Mutating a minibinder against the DUF5071 protein of Brevibacillus reuszeri

A tyrosine, set directly after a proline in one of the helices, is the landmark of the site studied here. It belongs to the target, a DUF5071 domain-containing protein from Brevibacillus reuszeri, and the binder is a helical miniprotein of 67 residues. Every structure described, like every gain, loss or tie, comes from computation rather than measurement.

The target sequence, which may be one domain of the protein, is: MNETIEKLITIQDDYLHLLIQPQDKPYWDNAARVLARMDARRLEHHIPALLLWLQDMNWPGADTIARLLRTFGKPIIAPIQQILQDKDGTWIYWILSEVVKEWPFELVLQIKDELISLANCRLEEGIKEIVQEILQRHRLE

The starting binder is: METLEEVYDRVVAAFPGLSPRQRRAKERRREGLVRASEGLSLEQAEALFEVVLRPYTEEEAEAAEAQ

Here is the predicted structure of the unmutated complex.
Amino acid sequence: MNETIEKLITIQDDYLHLLIQPQDKPYWDNAARVLARMDARRLEHHIPALLLWLQDMNWPGADTIARLLRTFGKPIIAPIQQILQDKDGTWIYWILSEVVKEWPFELVLQIKDELISLANCRLEEGIKEIVQEILQRHRLE
Amino acid sequence: METLEEVYDRVVAAFPGLSPRQRRAKERRREGLVRASEGLSLEQAEALFEVVLRPYTEEEAEAAEAQ
């Protein structure tokens, strides 16, 4: 497996999409391991597709992709802002708990308005609590 | 010299213990994945097929279930 991964990390960028949620779920974990070994800058155009992988944290590879997603910095902000305005509360919860909760102040500040909006809306129970935790941690309440 | 189709078939044949359902699934995806892989070297295509088609081992499946 490690030799196979090493052969794939140099694959041309045009083929990266083949490693994102490939074929059927049982095969996703191996693909996630390859992606996690790549320079995150190569994957910036694929951030929305990688965020879809966190719709269910029980999906194979989701933990690995979450770790990768924490490394993008500013390029991930606009895609996350779009998700925070979506109706999928479960997806929003996982994005907040797995990615945003681990952010430094500078990134959290960029989505302050979206977080305040979520704290004031009636959504799934876990969302309000985690939004308040994030805002309190960074003194943005 | 192997074609991409021959590489695909060789990789699938090397996976141990595929169920009939798993084998049919790999047969259904063959044309699409081979077509999408045109332009890769045979070495890269082999590695790609091994990654995206390899079933979980028993150890990996048990680790994931243990949470």

At the outset, the binder's third helix lies along the target's nonpolar side chains, with A47 against L8, L48 against L18 and L19, and V51 among L8, N30, A31 and V34. From the second helix, K26 hydrogen-bonds to the landmark, target Y27, while R29 engages target Q23 and D24. Mutations always refer to the binder, and each mutant is built on and compared with the best design so far, called the current lead.

Predicted affinity for the Y56S mutant goes up. Y56, in the loop after the third helix, rests against target P26, D29 and P60. Serine gives up this packing, and its backbone instead forms a hydrogen bond with the backbone of target P26. A smaller side chain plausibly lets the loop approach closely enough for the main chains to pair. Y56S becomes the current lead.

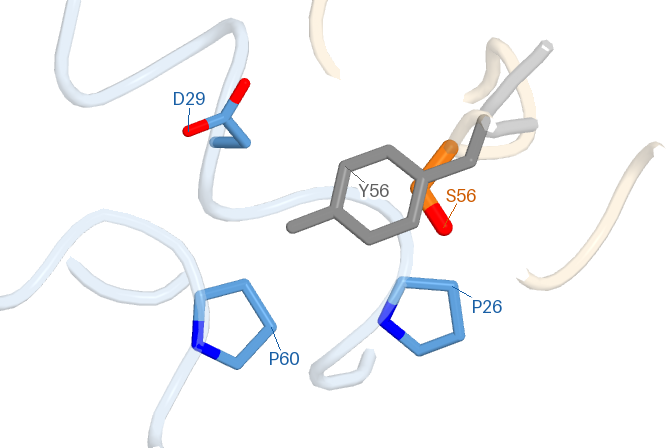
Y56S beside target P26, D29 and P60, with the old side chain in gray, the new one in orange and target residues in blue, as in all the close-ups. The close-ups each come from a single predicted structure, whose polar contacts are dashed; the text counts only contacts that most of the models share.

The mutant L33E+E38T+A47T brings a large loss of predicted affinity. In the current lead, L33 only grazes target Q23, the backbone of E38 hydrogen-bonds to target Y15, and A47 fits against target K7 and L8. The mutant cannot be placed reliably on the target, so its contacts are unknown. Threonine may crowd the space that alanine fills, but the three mutations cannot be separated, and none is kept.

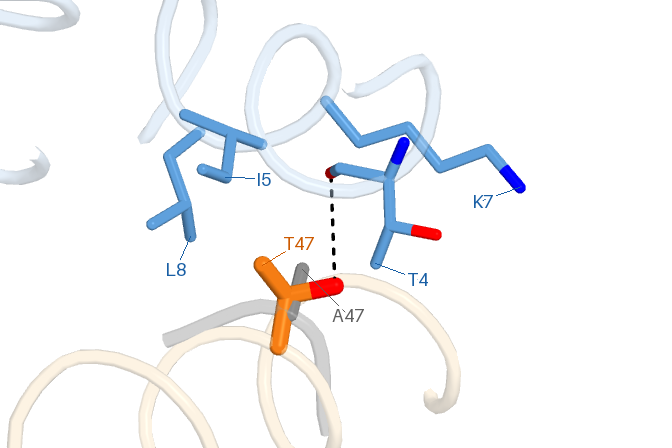
A47T with target T4, I5, K7 and L8.

Introducing A36V+R54M+S56L greatly weakens predicted binding. Beforehand, A36 sits against target L18, R54 skims target P26, Y27 and N30, and S56 makes its backbone bond. Afterwards, no dependable binding arrangement emerges. Leucine restores bulk at position 56 and might push the loop away again, although either companion mutation could be responsible. The lead is unchanged.

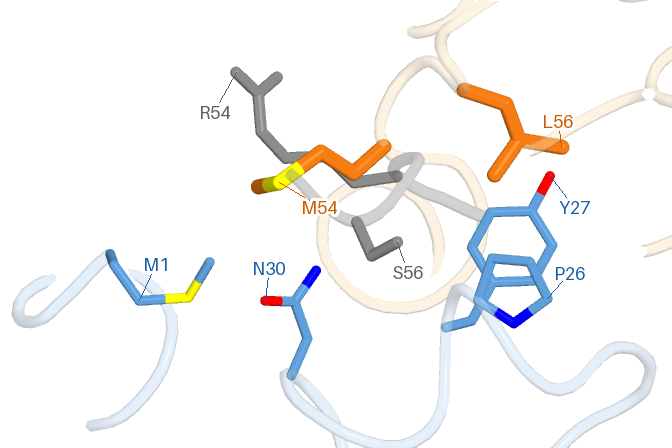
R54M and S56L near target M1, P26, Y27 and N30.

For this binder, A47V+V52W+E59I is predicted to hinder binding severely. The original residues meet target K7 and L8 (A47), P22 (V52) and P26 (E59), whereas the mutant's position on the target is uncertain. Enlarging two residues of the third helix at once may prevent it from seating, however nonpolar the replacements are. The mutant is discarded.

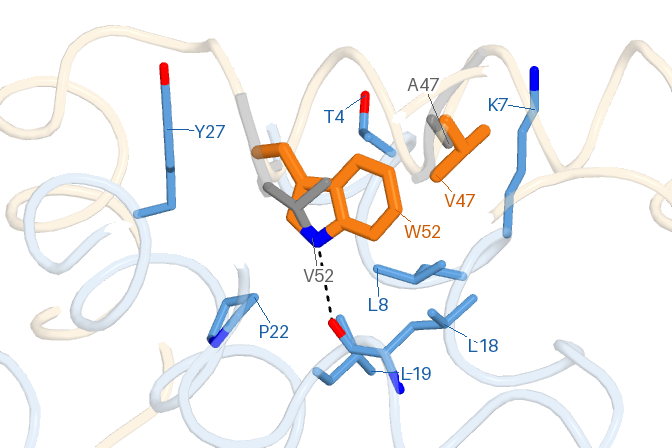
V52W and A47V among target T4, K7, L8, L18, L19, P22 and Y27.

Per the model, binding after K26L+L40K+L48Y moves far downward relative to the current lead. Leucine cannot make the side-chain hydrogen bond from K26 to target Y27. Lysine puts a charge where L40 covers target I11 and Y15, and tyrosine brings a large ring to where L48 meets target L18 and L19. Any of these could be costly, and no trustworthy complex is available to distinguish them. All three are dropped.

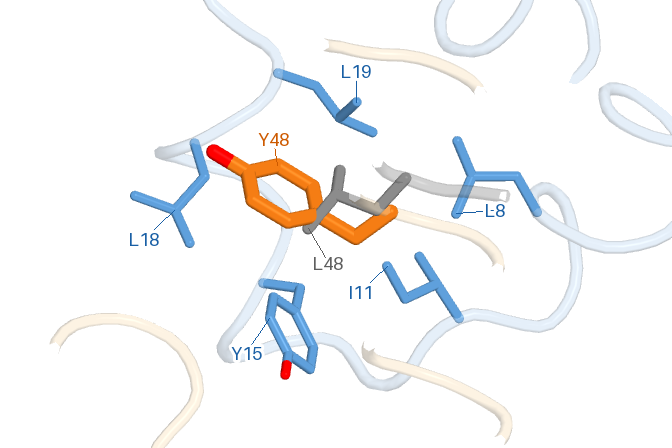
L48Y with target L8, I11, Y15, L18 and L19.

Predicted affinity for the A36F+E43K+L48I mutant falls steeply. A36 and L48 both contact target L18, and E43 forms a salt bridge with target K7. The mutant finds no well-defined placement. Lysine at position 43 would turn attraction into repulsion, while the other mutations alter size and branching around L18, so there are several possible causes. The lead stands.

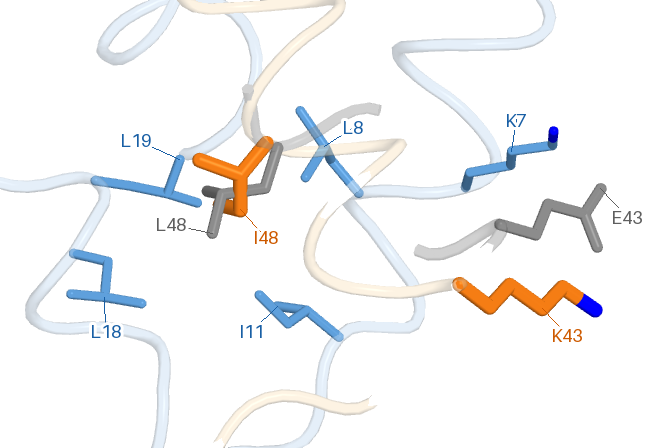
L48I and E43K with target K7, L8, I11, L18 and L19.

With G39R comes a loss of predicted affinity. G39, in the loop between the second and third helices, lightly touches target Q12 and Y15. Arginine only brushes Y15, and the neighbouring E38 loses its backbone hydrogen bond to that residue. Glycine can adopt backbone angles that strain other amino acids, and the loop may need them to present this bond. Glycine stays.

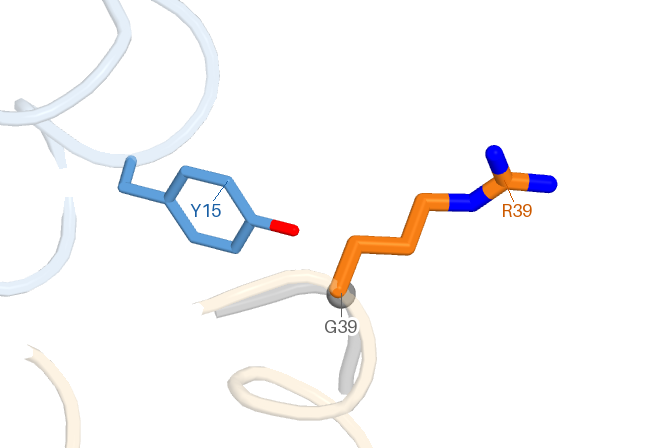
G39R next to target Y15.

V52T in the binder strengthens predicted binding. Valine and threonine have nearly the same shape, and both lie against target P22 from the end of the third helix. The new hydroxyl gains no hydrogen bond to the target, so the contacts leave the improvement unexplained. V52T joins Y56S in the current lead.

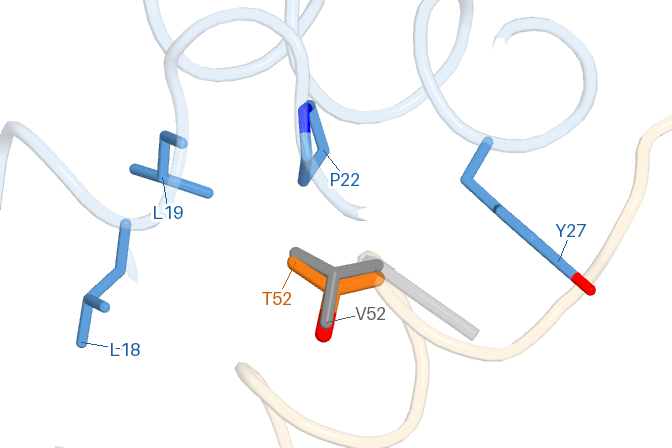
V52T with target L18, L19, P22 and Y27.

E50R is predicted to hinder binding greatly. E50, on the third helix, hydrogen-bonds to target T4, whereas arginine makes only glancing contact there. A carboxylate readily accepts a hydrogen bond from threonine, and the longer, positively charged arginine is presumably a poor substitute. Glutamate is retained.

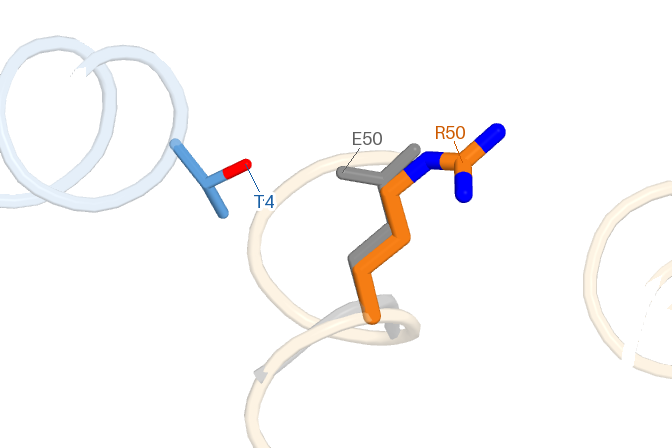
E50R beside target T4.

Modelled binding after K26Y moves upward from that of the current lead. By this stage K26 makes only marginal contact with target Y27, and tyrosine establishes a hydrogen bond to it. The rigid ring may hold a polar group in place better than a flexible lysine does. The gain comes even though binder S56 loses its backbone bond to target P26. K26Y is carried forward.

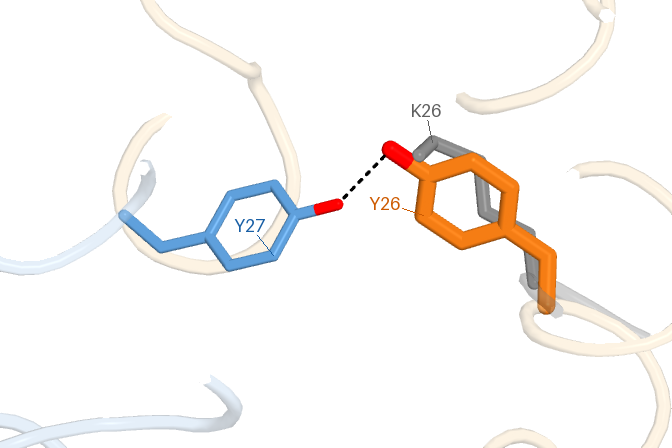
K26Y beside target Y27.

Predicted affinity for the Q44F mutant rises. From the third helix, glutamine only skims target K7, L8, T10 and I11, while phenylalanine settles against K7, T10 and I11. The ring probably succeeds by covering the nonpolar parts of all three side chains. Elsewhere, binder L40 gains a backbone hydrogen bond to target Y15, R29 comes to rest against target Y27, and V51 reaches target T4. Q44F enters the current lead.

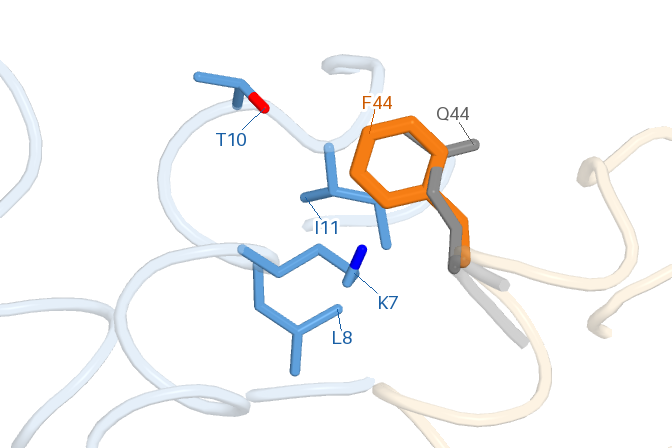
Q44F with target K7, L8, T10 and I11.

The E60A mutant is roughly at parity in predicted affinity. In the fourth helix, alanine fits against target P26, which glutamate only grazes, but binder A47 loses its contact with target K7. The two changes may offset each other, and the mutation is not adopted.

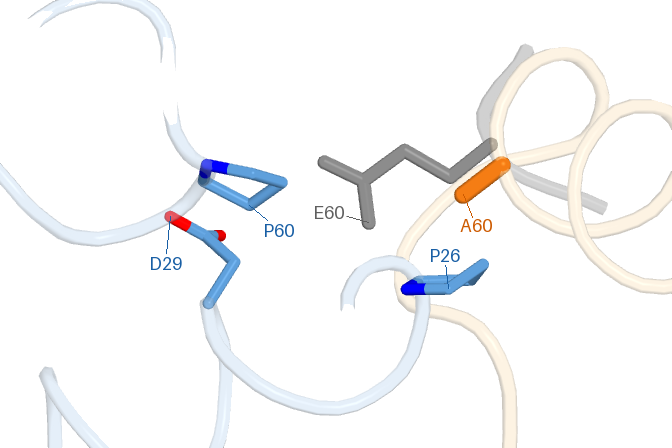
E60A near target P26, D29 and P60.

Introducing L33F+L40E+E50D sharply weakens predicted binding. In the lead, L33 is just within reach of target Q23, L40 covers target I11 and Y15 while bonding to Y15 through its backbone, and E50 lies against target T4. No convincing complex is obtained for the mutant. A charge on the nonpolar patch under L40 is a likely liability, and aspartate may be too short for T4, but neither is tested alone. The lead is kept.

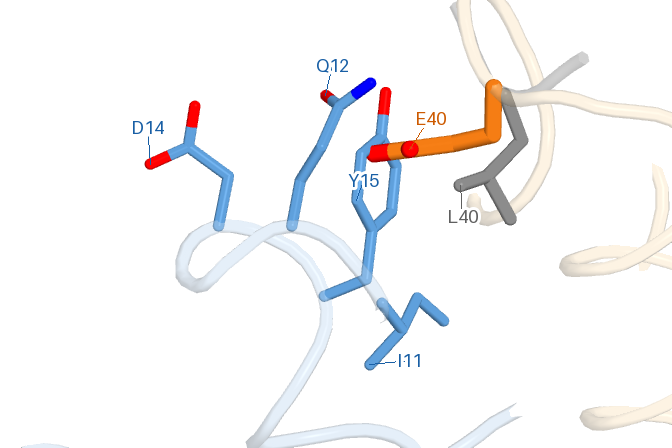
L40E with target I11, Q12, D14 and Y15, with the mutant laid onto the earlier design's pose.

For this binder, T57S is predicted to be about neutral. T57, in the loop before the fourth helix, has no consistent contact with the target, and serine merely brushes target P26. Removing a methyl group so far to the edge apparently matters little, and the lead does not change.

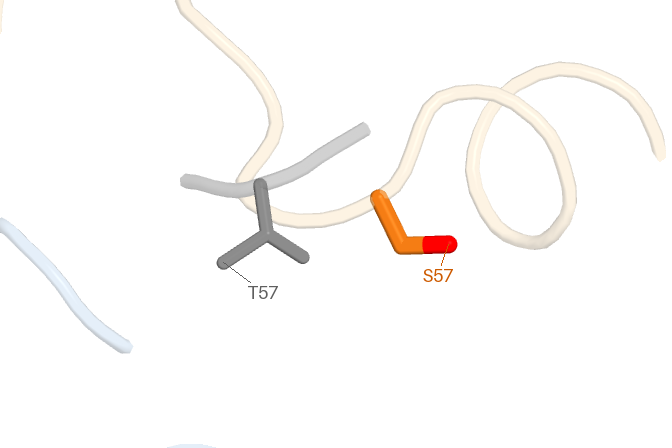
T57S, with the old binder laid onto the new pose and no target residue near enough to draw.

Per the model, binding after Q22L+T52V+T57S moves upward. On the second helix, leucine just reaches target Y27, where Q22 has no lasting contact. The restored V52 meets target P22 as threonine did, and S57 stays clear of the target. Elsewhere, binder E50 regains its hydrogen bond to target T4 and E60 settles against target P26, while V51 leaves T4. Since T57S alone was neutral and threonine earlier outperformed valine, Q22L is a tempting explanation, but it is never isolated. All three mutations pass into the current lead.

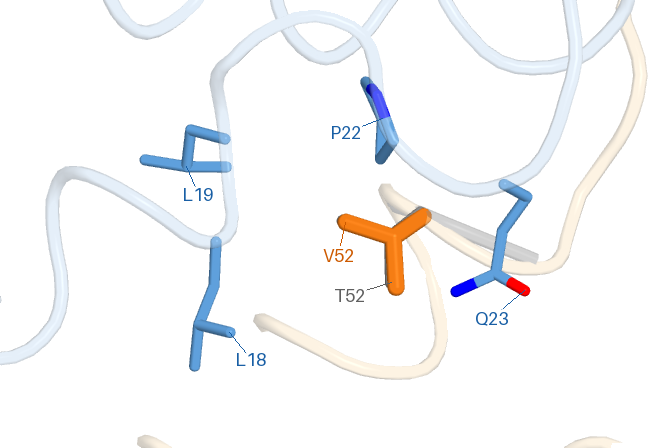
T52V with target L18, L19, P22 and Q23.

Predicted affinity for the L22W+A36S+F44I mutant goes down. Tryptophan touches target Y27 as lightly as leucine does, and S36 keeps alanine's contact with target L18. Isoleucine, however, retains only I11 of the three target residues under F44. Binder L40 also loses its backbone bond to target Y15, and R54 and P55 leave target M1 and P26 respectively, although R54 gains a backbone bond to target N30. The missing ring is a plausible, unproven cause, and the mutant is set aside.

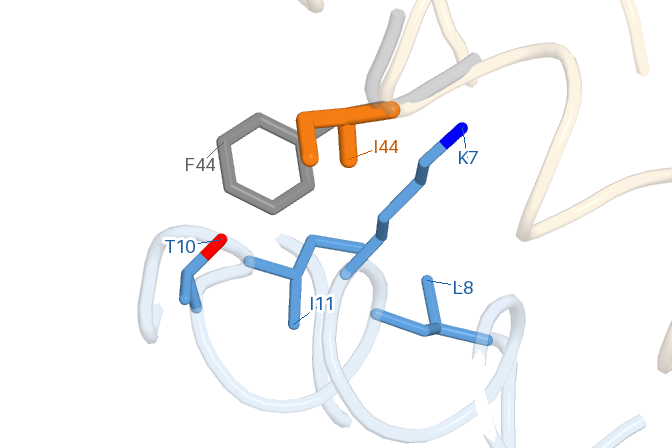
F44I with target K7, L8, T10 and I11.

F44L+E50A+A61I gives a large loss of predicted affinity. Leucine at position 44 likewise holds only target I11, and alanine at position 50 cannot hydrogen-bond to target T4. I61 loses even the faint contact of A61 with target P26 and Y27. Again binder L40 loses its bond to target Y15, and R54 trades target M1 for a backbone bond to N30. The recurring pattern suggests that F44 helps position the nearby loop, though the loss cannot be assigned to one mutation. None is carried forward.

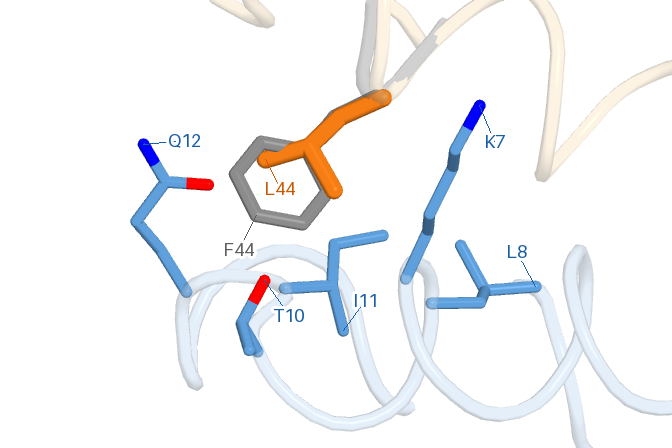
F44L with target K7, L8, T10, I11 and Q12.

The best design overall is therefore Q22L+K26Y+Q44F+Y56S+T57S, with position 52 back at valine. Its predicted binding is far better than that of the starting binder, and its interface is modelled with confidence. In that complex, Y26 and R29 both hydrogen-bond to and lie against target Y27, and S56 again bonds to the backbone of target P26.

Its sequence is: METLEEVYDRVVAAFPGLSPRLRRAYERRREGLVRASEGLSLEFAEALFEVVLRPSSEEEAEAAEAQ

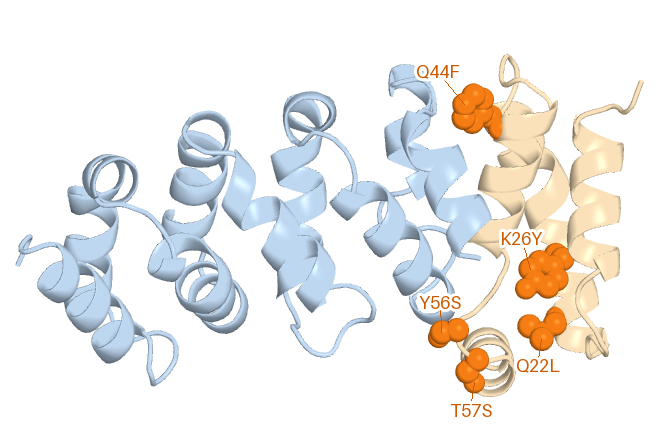
The whole final complex, with the target in pale blue, the binder in pale orange and the side chains that differ from the start as orange spheres.

For this target, the predictions favor a third helix with a nonpolar face: an aromatic ring at position 44 over target K7, T10 and I11, alanine at 47, leucine at 48, valine at 51, and valine or threonine at 52. Glutamates at 43 and 50 supply partners for target K7 and T4. Around target Y15, the preferred loop has glycine at 39 and leucine at 40, with backbone hydrogen bonds from 38 and 40. Target Y27 is best served by tyrosine at 26 alongside arginine at 29, and target P26 by a small residue, serine, at 56. The clearest things to avoid are arginine at 39 or 50. On the less certain evidence of combined mutations, the predictions also disfavor charge at 40, lysine at 43, smaller aliphatic residues at 44, and added bulk at 36, 47, 48 or 52.